Client: A tyrosine sits among acidic and hydrophobic residues on a mostly helical patch of my target, the putative Se/S carrier protein-like domain-containing protein from Thermoanaerobacteraceae. I have a 63-residue minibinder for that patch.

The target is: MRYAILVFYSYQHAVLCEKVLRQNNIFVEFIPTPRSIMNSCSHSLKFGLEYADVVKLIVQRINIPYKGIYEVEKTYNGYTVIGVR

The starting binder is: SAAERAMRRPARVLKQAEKTLGITRAEQRELARAAVRNIAGDYSPARKREMTDRILELVDQLQ

Here is the predicted structure of the unmutated complex.
């Protein structure tokens, strides 16, 4: 089970990006950021891997700072970051 | 079909990106290819091309 996440440092940026992504027909969910990516409280949006490249284009176009876009694999035992986009 | 329905969602996203971001047809094709690569697992190259072309056909059918 693989998916993408977009990690932000700011709640306001995550909420703004969520609104724009939904306006572009991209379904997203707020999730806790995996600790392997950030040790602090952070704000992540989960979405389908098929949208990783278009999401990157969108977030860059609206000029919102972000930590990164990560490919995550959810397994029986937890989840693993398997790529950086 | 289930496969056809699965390709409609990426097509809608790419159509909206054309309207809001002004992406070119070449950019649409590359984004569609990336979407297929991430959905399709270990499909043959021929199958992946077919799916990419179908997504772009669906984009063209949208308003």
């Amino acid at each position: 089970m693989r998916y993408a996440i977009l990690v932000f440092y700011s709640y306001q940026h995550a909420v703004l990006c969520e609104k724009v992504l939904r306006q572009n027909n991209i379904f997203v969910e707020f999730i806790p950021t995996p600790r392997s990516i950030m040790n602090s409280c952070s704000h992540s949006l989960k979405f389908g891997l098929e949208y990783a490249d278009v999401v990157k284009l969108i977030v860059q176009r609206i000029n919102i700072p972000y930590k990164g876009i990560y490919e995550v694999e959810k397994t029986y035992n937890g989840y693993t970051v398997i790529g950086v986009r | 079909s289930a496969a056809e329905r699965a390709m409609r969602r990426p097509a809608r996203v790419l159509k909206q990106a054309e309207k809001t971001l002004g992406i070119t047809r070449a950019e649409q094709r590359e984004l569609a290819r990336a979407a297929v690569r991430n959905i399709a697992g270990d499909y043959s190259p021929a199958r992946k091309r077919e799916m990419t072309d179908r997504i772009l056909e669906l984009v063209d059918q949208l308003q």

Consultant: That tyrosine is target Y51, and the binder's first two helices lie against the patch. Every structure and outcome I describe is computed, not measured. Each variant is made from and compared with the reference, our best design so far.

Client: In binder helix 1, R9 grazes target Y51 and T20 hydrogen-bonds to target N24. Before I order R9->L/T20->I, does it hurt binding?

Consultant: Yes, predicted binding suffers badly, and no reliable complex emerges. Isoleucine lacks the hydroxyl for that hydrogen bond, which may matter, but either mutation could be responsible.

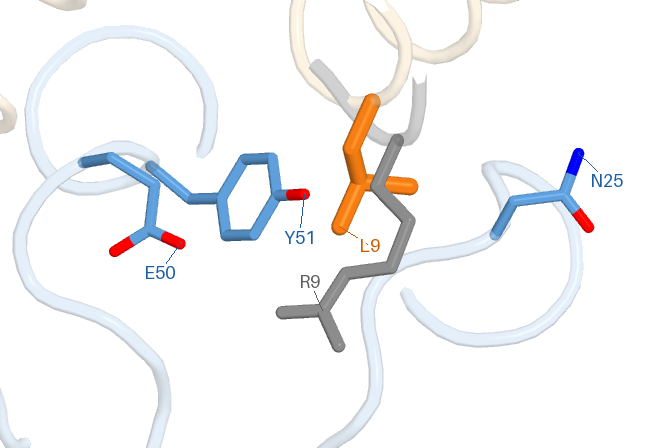
R9->L is shown with the old side chain gray, the new one orange, and target N25, E50 and Y51 blue. Dashes in these pictures mark polar contacts in a single prediction; a bond that most other predictions lack is treated as absent in the text.

Client: N38, in binder helix 2, rests on target L49 and hydrogen-bonds to its backbone and to target R85. Would N38->T make the binder better?

Consultant: Probably, yes, by a wide predicted margin, so this becomes the reference. T38 gives up both hydrogen bonds and lies against target L49 and E50. Its compact, methyl-bearing side chain may fit their hydrocarbon portions better than an amide does.

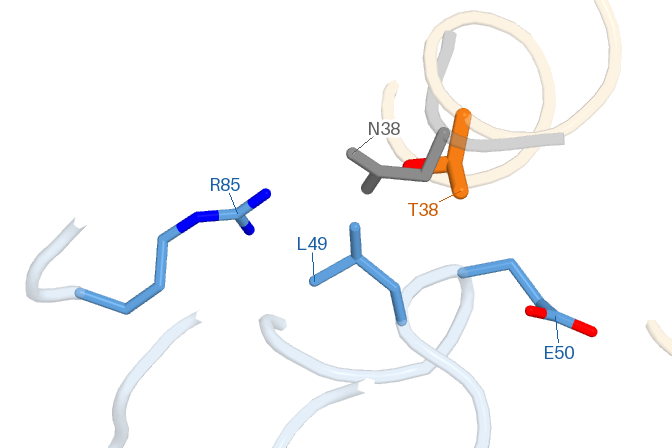
N38->T appears beside target L49, E50 and R85.

Client: In helix 1, V13 nestles among target N25, I26, Y51 and V54, while Q16 leans on target N24. Does V13->T/Q16->Y leave binding unchanged?

Consultant: No, computed binding drops steeply, and the binder's placement becomes uncertain. A hydroxyl in a largely nonpolar spot could be costly, as could a bulky ring beside target N24. This pair cannot separate them.

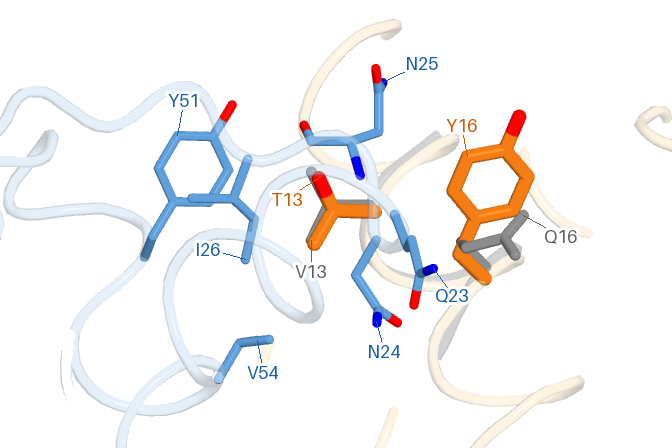
V13->T/Q16->Y is drawn with target Q23, N24, N25, I26, Y51 and V54.

Client: In helix 2, A35 brushes target E50 and I39 sits against it. Comment on whether A35->R/I39->H favours or disfavours binding.

Consultant: It strongly disfavours binding in the prediction, leaving no trustworthy pose. Arginine could in principle pair with glutamate, but it may be too large here, or histidine may replace isoleucine's packing poorly.

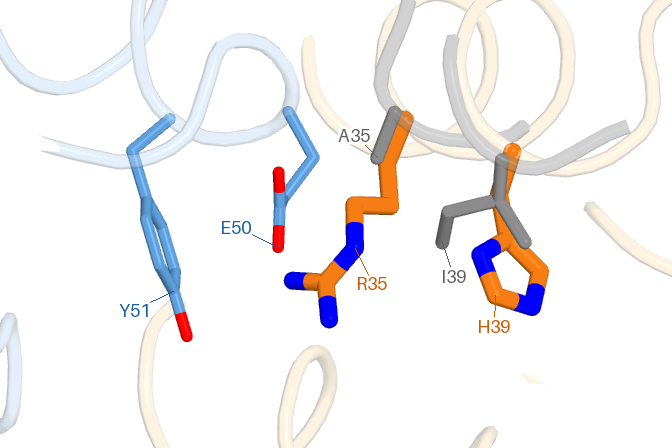
A35->R/I39->H is shown near target E50 and Y51.

Client: Binder T38 contacts target L49 and E50. Before T38->D goes on the order sheet, does it hurt binding?

Consultant: Yes, binding is expected to suffer greatly, although D38 still touches target L49 and forms a salt bridge with target R85. Putting negative charge near target E50 and losing threonine's methyl group probably cost more than the bridge returns.

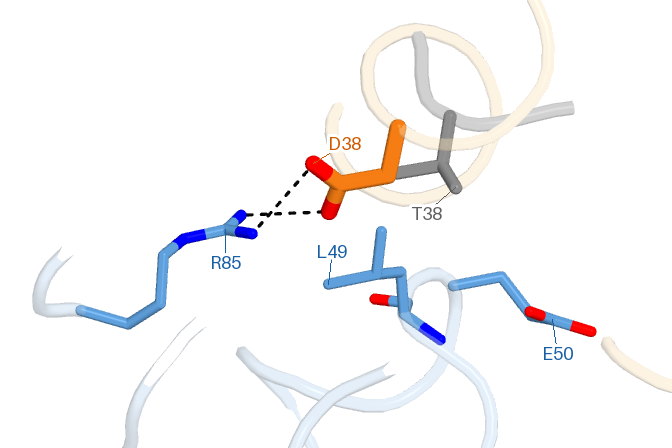
T38->D is seen with target L49, E50 and R85.

Client: T52, in binder helix 3, makes no lasting contact with the target. Would T52->V improve the binder?

Consultant: Probably not; predicted binding looks about the same. Valine makes no stable contact either, which likely explains why swapping a hydroxyl for a methyl matters little. The reference keeps T52.

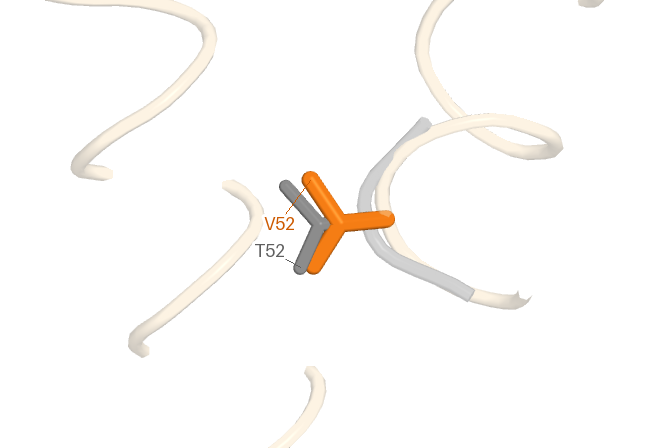
T52->V is shown with no target residue close enough to draw.

Client: R12, in helix 1, only skims target N25, and T38 sits on target L49 and E50. Does R12->T/T38->M leave binding as it is?

Consultant: No, modelled binding falls sharply, with no dependable arrangement of the two proteins. I suspect methionine is too long for threonine's place, though the mutation at 12 may contribute.

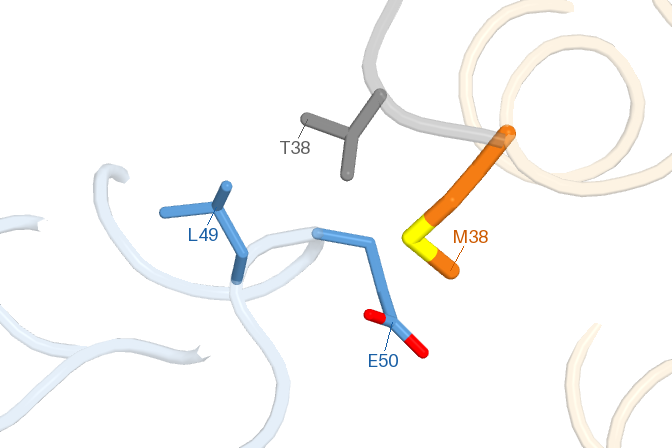
T38->M, laid onto the earlier design's pose, appears with target L49 and E50.

Client: Binder I23, in a loop, lightly touches target L57. Paired with another replacement for T38 at target L49 and E50, does I23->W/T38->K favour or disfavour binding?

Consultant: It heavily disfavours predicted binding, and the binder cannot be placed with confidence. Both new side chains are larger, so crowding at either position is plausible.

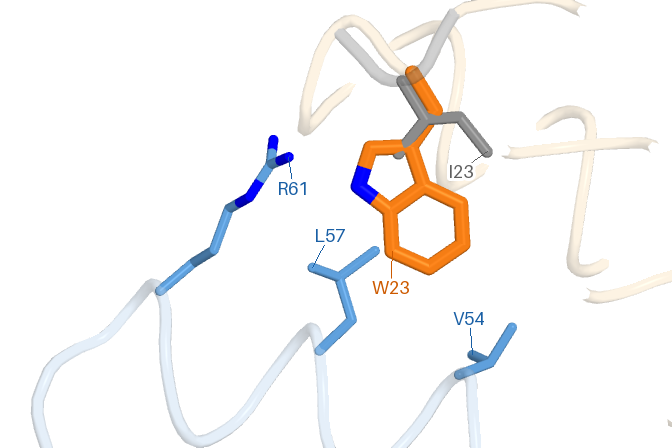
I23->W, laid onto the earlier design's pose, appears with target V54, L57 and R61.

Client: Suppose I order V13->T alone, changing the valine that meets target N25, I26, Y51 and V54. Does that hurt?

Consultant: Yes, computed binding suffers severely, with no reliable pose, so this mutation does harm even without Q16->Y. Threonine has nearly valine's shape, which points to polarity: its hydroxyl probably gives up water without finding a good partner.

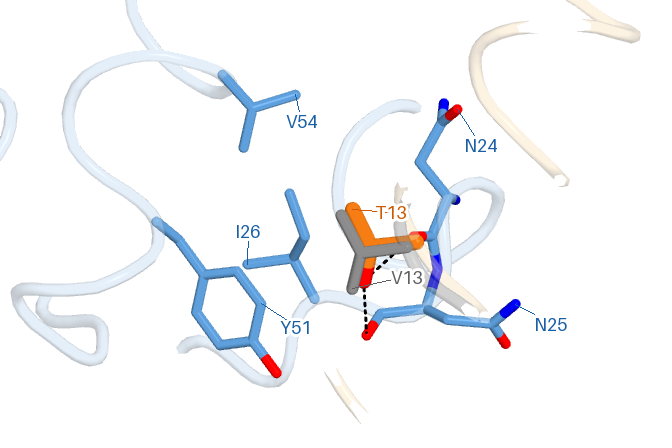
V13->T is drawn among target N24, N25, I26, Y51 and V54.

Client: Would V13->R, in that same cluster of target residues, make the binder better?

Consultant: Probably not; it looks far worse in the prediction, and no convincing complex forms. A long, charged side chain seems ill suited to the space beside target I26 and V54.

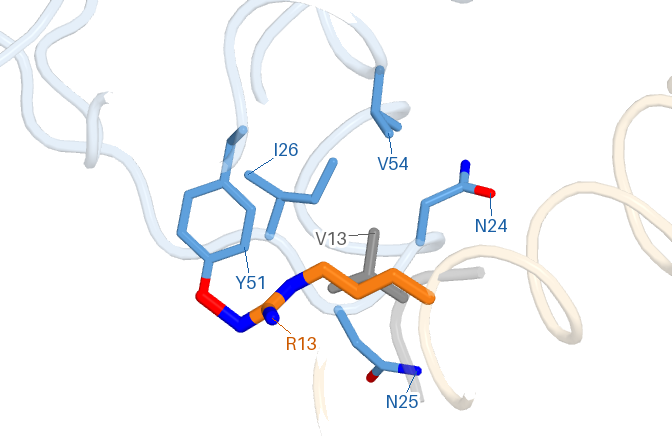
V13->R is shown with target N24, N25, I26, Y51 and V54.

Client: Y43 lies in a binder loop without any persistent target contact. Does Y43->L leave binding unchanged?

Consultant: Yes, essentially unchanged as modelled. Leucine doesn't engage the target either, so the ring appears dispensable for binding. With nothing gained, Y43 stays.

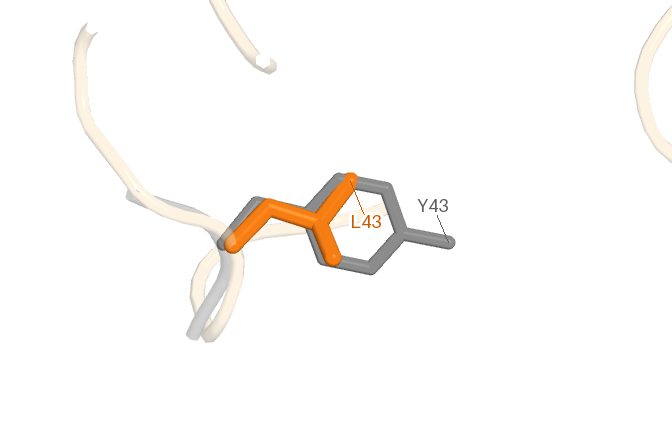
Y43->L is pictured with no target residue near enough to include.

Client: A46, in helix 3, also lacks a regular partner on the target. Comment on whether A46->E favours or disfavours binding.

Consultant: It does neither appreciably, by prediction. The glutamate finds no steady partner, so its charge presumably lies too far away to matter. The reference retains A46.

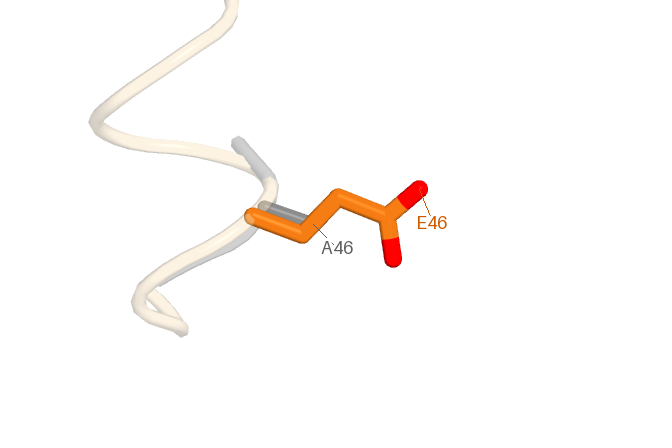
A46->E appears with no target residue in drawing range.

Client: R9 in helix 1 just reaches target Y51, and E27 in helix 2 just reaches target R61. Before I order R9->Y/E27->M, does it hurt binding?

Consultant: Yes, predicted binding is much poorer. Yet Y9 hydrogen-bonds to the backbone of target N25 and F27 and lies against N25 and Y51, while M27 meets target L57. These added contacts don't explain the loss.

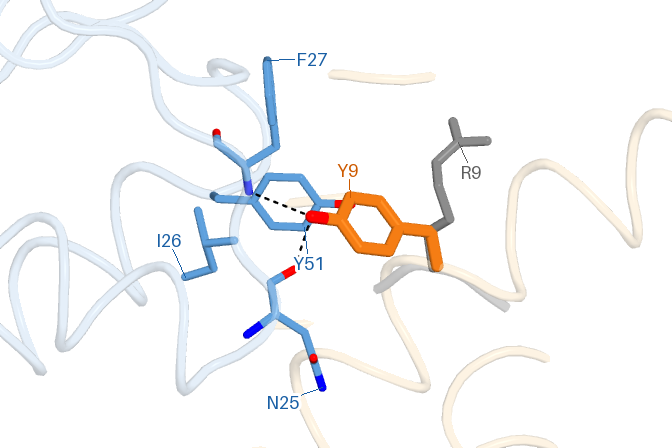
R9->Y is shown beside target N25, I26, F27 and Y51.

Client: R12 grazes target N25, and A34 in helix 2 rests against target D53. Would R12->M/A34->S make a better binder?

Consultant: Probably, yes. Computed binding improves, and both mutations enter the reference. M12 still only grazes target N25, while S34 keeps the contact with target D53 and adds a hydrogen bond to it. Elsewhere, binder L21 loses its packing against target R61. A small hydroxyl donor facing a carboxylate is a plausible source of the gain, but neither mutation is assessed alone.

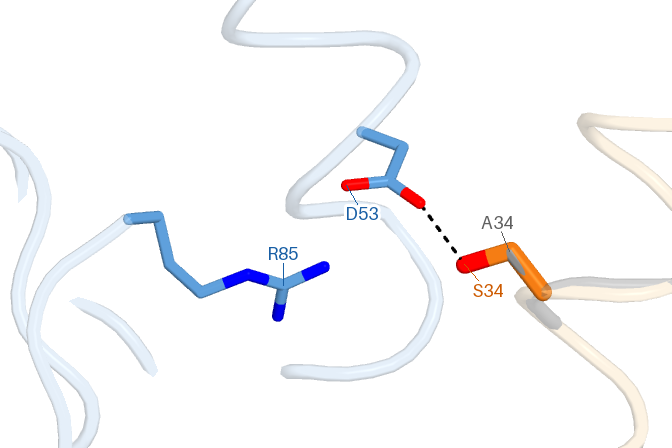
A34->S is drawn with target D53 and R85.

Client: V13->L keeps a nonpolar side chain where valine meets target N25, I26, Y51 and V54. Does it leave binding unchanged?

Consultant: No, expected binding goes far down, and the pose is no longer reliable. Leucine is larger and branches farther from the backbone, so this spot seems to select for shape as well as hydrophobicity.

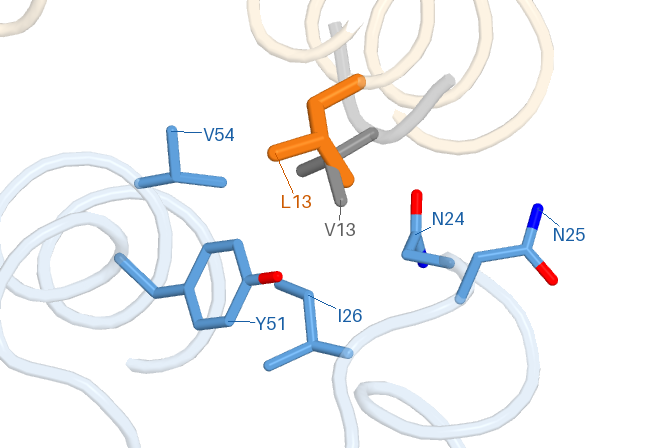
V13->L appears among target N24, N25, I26, Y51 and V54.

Client: L21, in helix 1, leans on target I58, and its backbone hydrogen-bonds to target R61. Does L21->F favour or disfavour binding?

Consultant: It favours binding in the prediction and joins the reference. F21 keeps both contacts and also reaches target I62. Binder V13 and A17 gain backbone hydrogen bonds with target N24 as binder T20 loses its bond there, and binder I23 settles against target L57. The ring probably covers more of the hydrophobic surface, and the accompanying adjustments may help too.

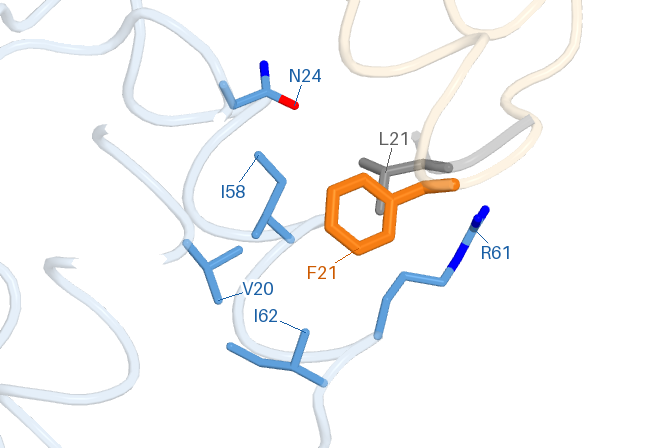
L21->F is shown with target V20, N24, I58, R61 and I62.

Client: V13 now has that backbone bond to target N24, besides touching N25, I26, Y51 and V54. If I order V13->L on this reference, does it hurt?

Consultant: Yes, modelled binding again suffers greatly, with no credible pose. The adjustments that accompany F21 apparently make no room for leucine.

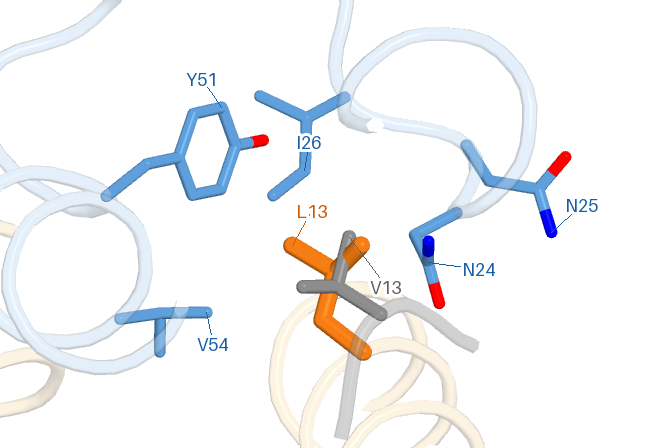
V13->L is seen with target N24, N25, I26, Y51 and V54.

Client: Which design comes out best overall?

Consultant: The one carrying R12->M/L21->F/A34->S/N38->T. It is predicted to bind far better than the starting design, with a confidently modelled interface.

Its sequence is: SAAERAMRRPAMVLKQAEKTFGITRAEQRELARSAVRTIAGDYSPARKREMTDRILELVDQLQ

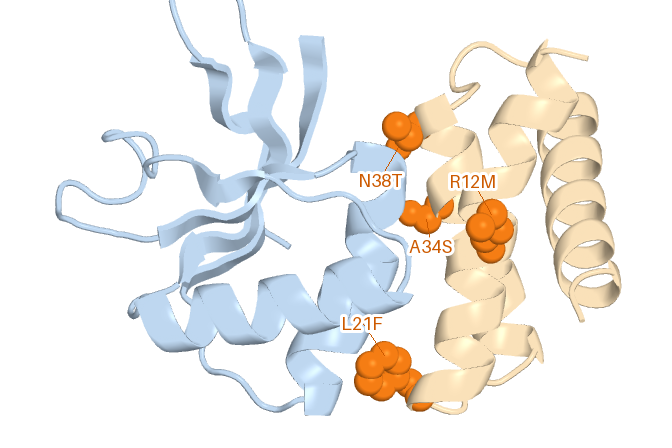
The whole final complex shows the target in pale blue and the binder in pale orange, with side chains that differ from the start as orange spheres.

Client: So what does this target want from a binder?

Consultant: The predictions favour closely fitted side chains on two helices. On binder helix 1, they want valine at 13, against target N25, I26, Y51 and V54, and prefer phenylalanine to leucine at 21, over target I58 and I62. On helix 2, they favour compact threonine at 38, against target L49 and E50. Serine at 34 suits target D53, although its predicted benefit is seen only together with M12.

Around these, binder R9 and P10 meet target Y51, and binder Q16 and A17 meet target N24. Binder I23 covers target L57, binder L31 lies on target D53 and V54, and binder A35 touches target E50. Binder E27 forms a salt bridge with target R61.

The predictions argue against polar or larger residues at 13 and aspartate at 38. Long side chains at 38 are suspect too, though they appear only in paired mutations. The substitutions at 43, 46 and 52, away from the interface, make little difference. Here fit seems a better guide to predicted binding than an extra hydrogen bond or salt bridge.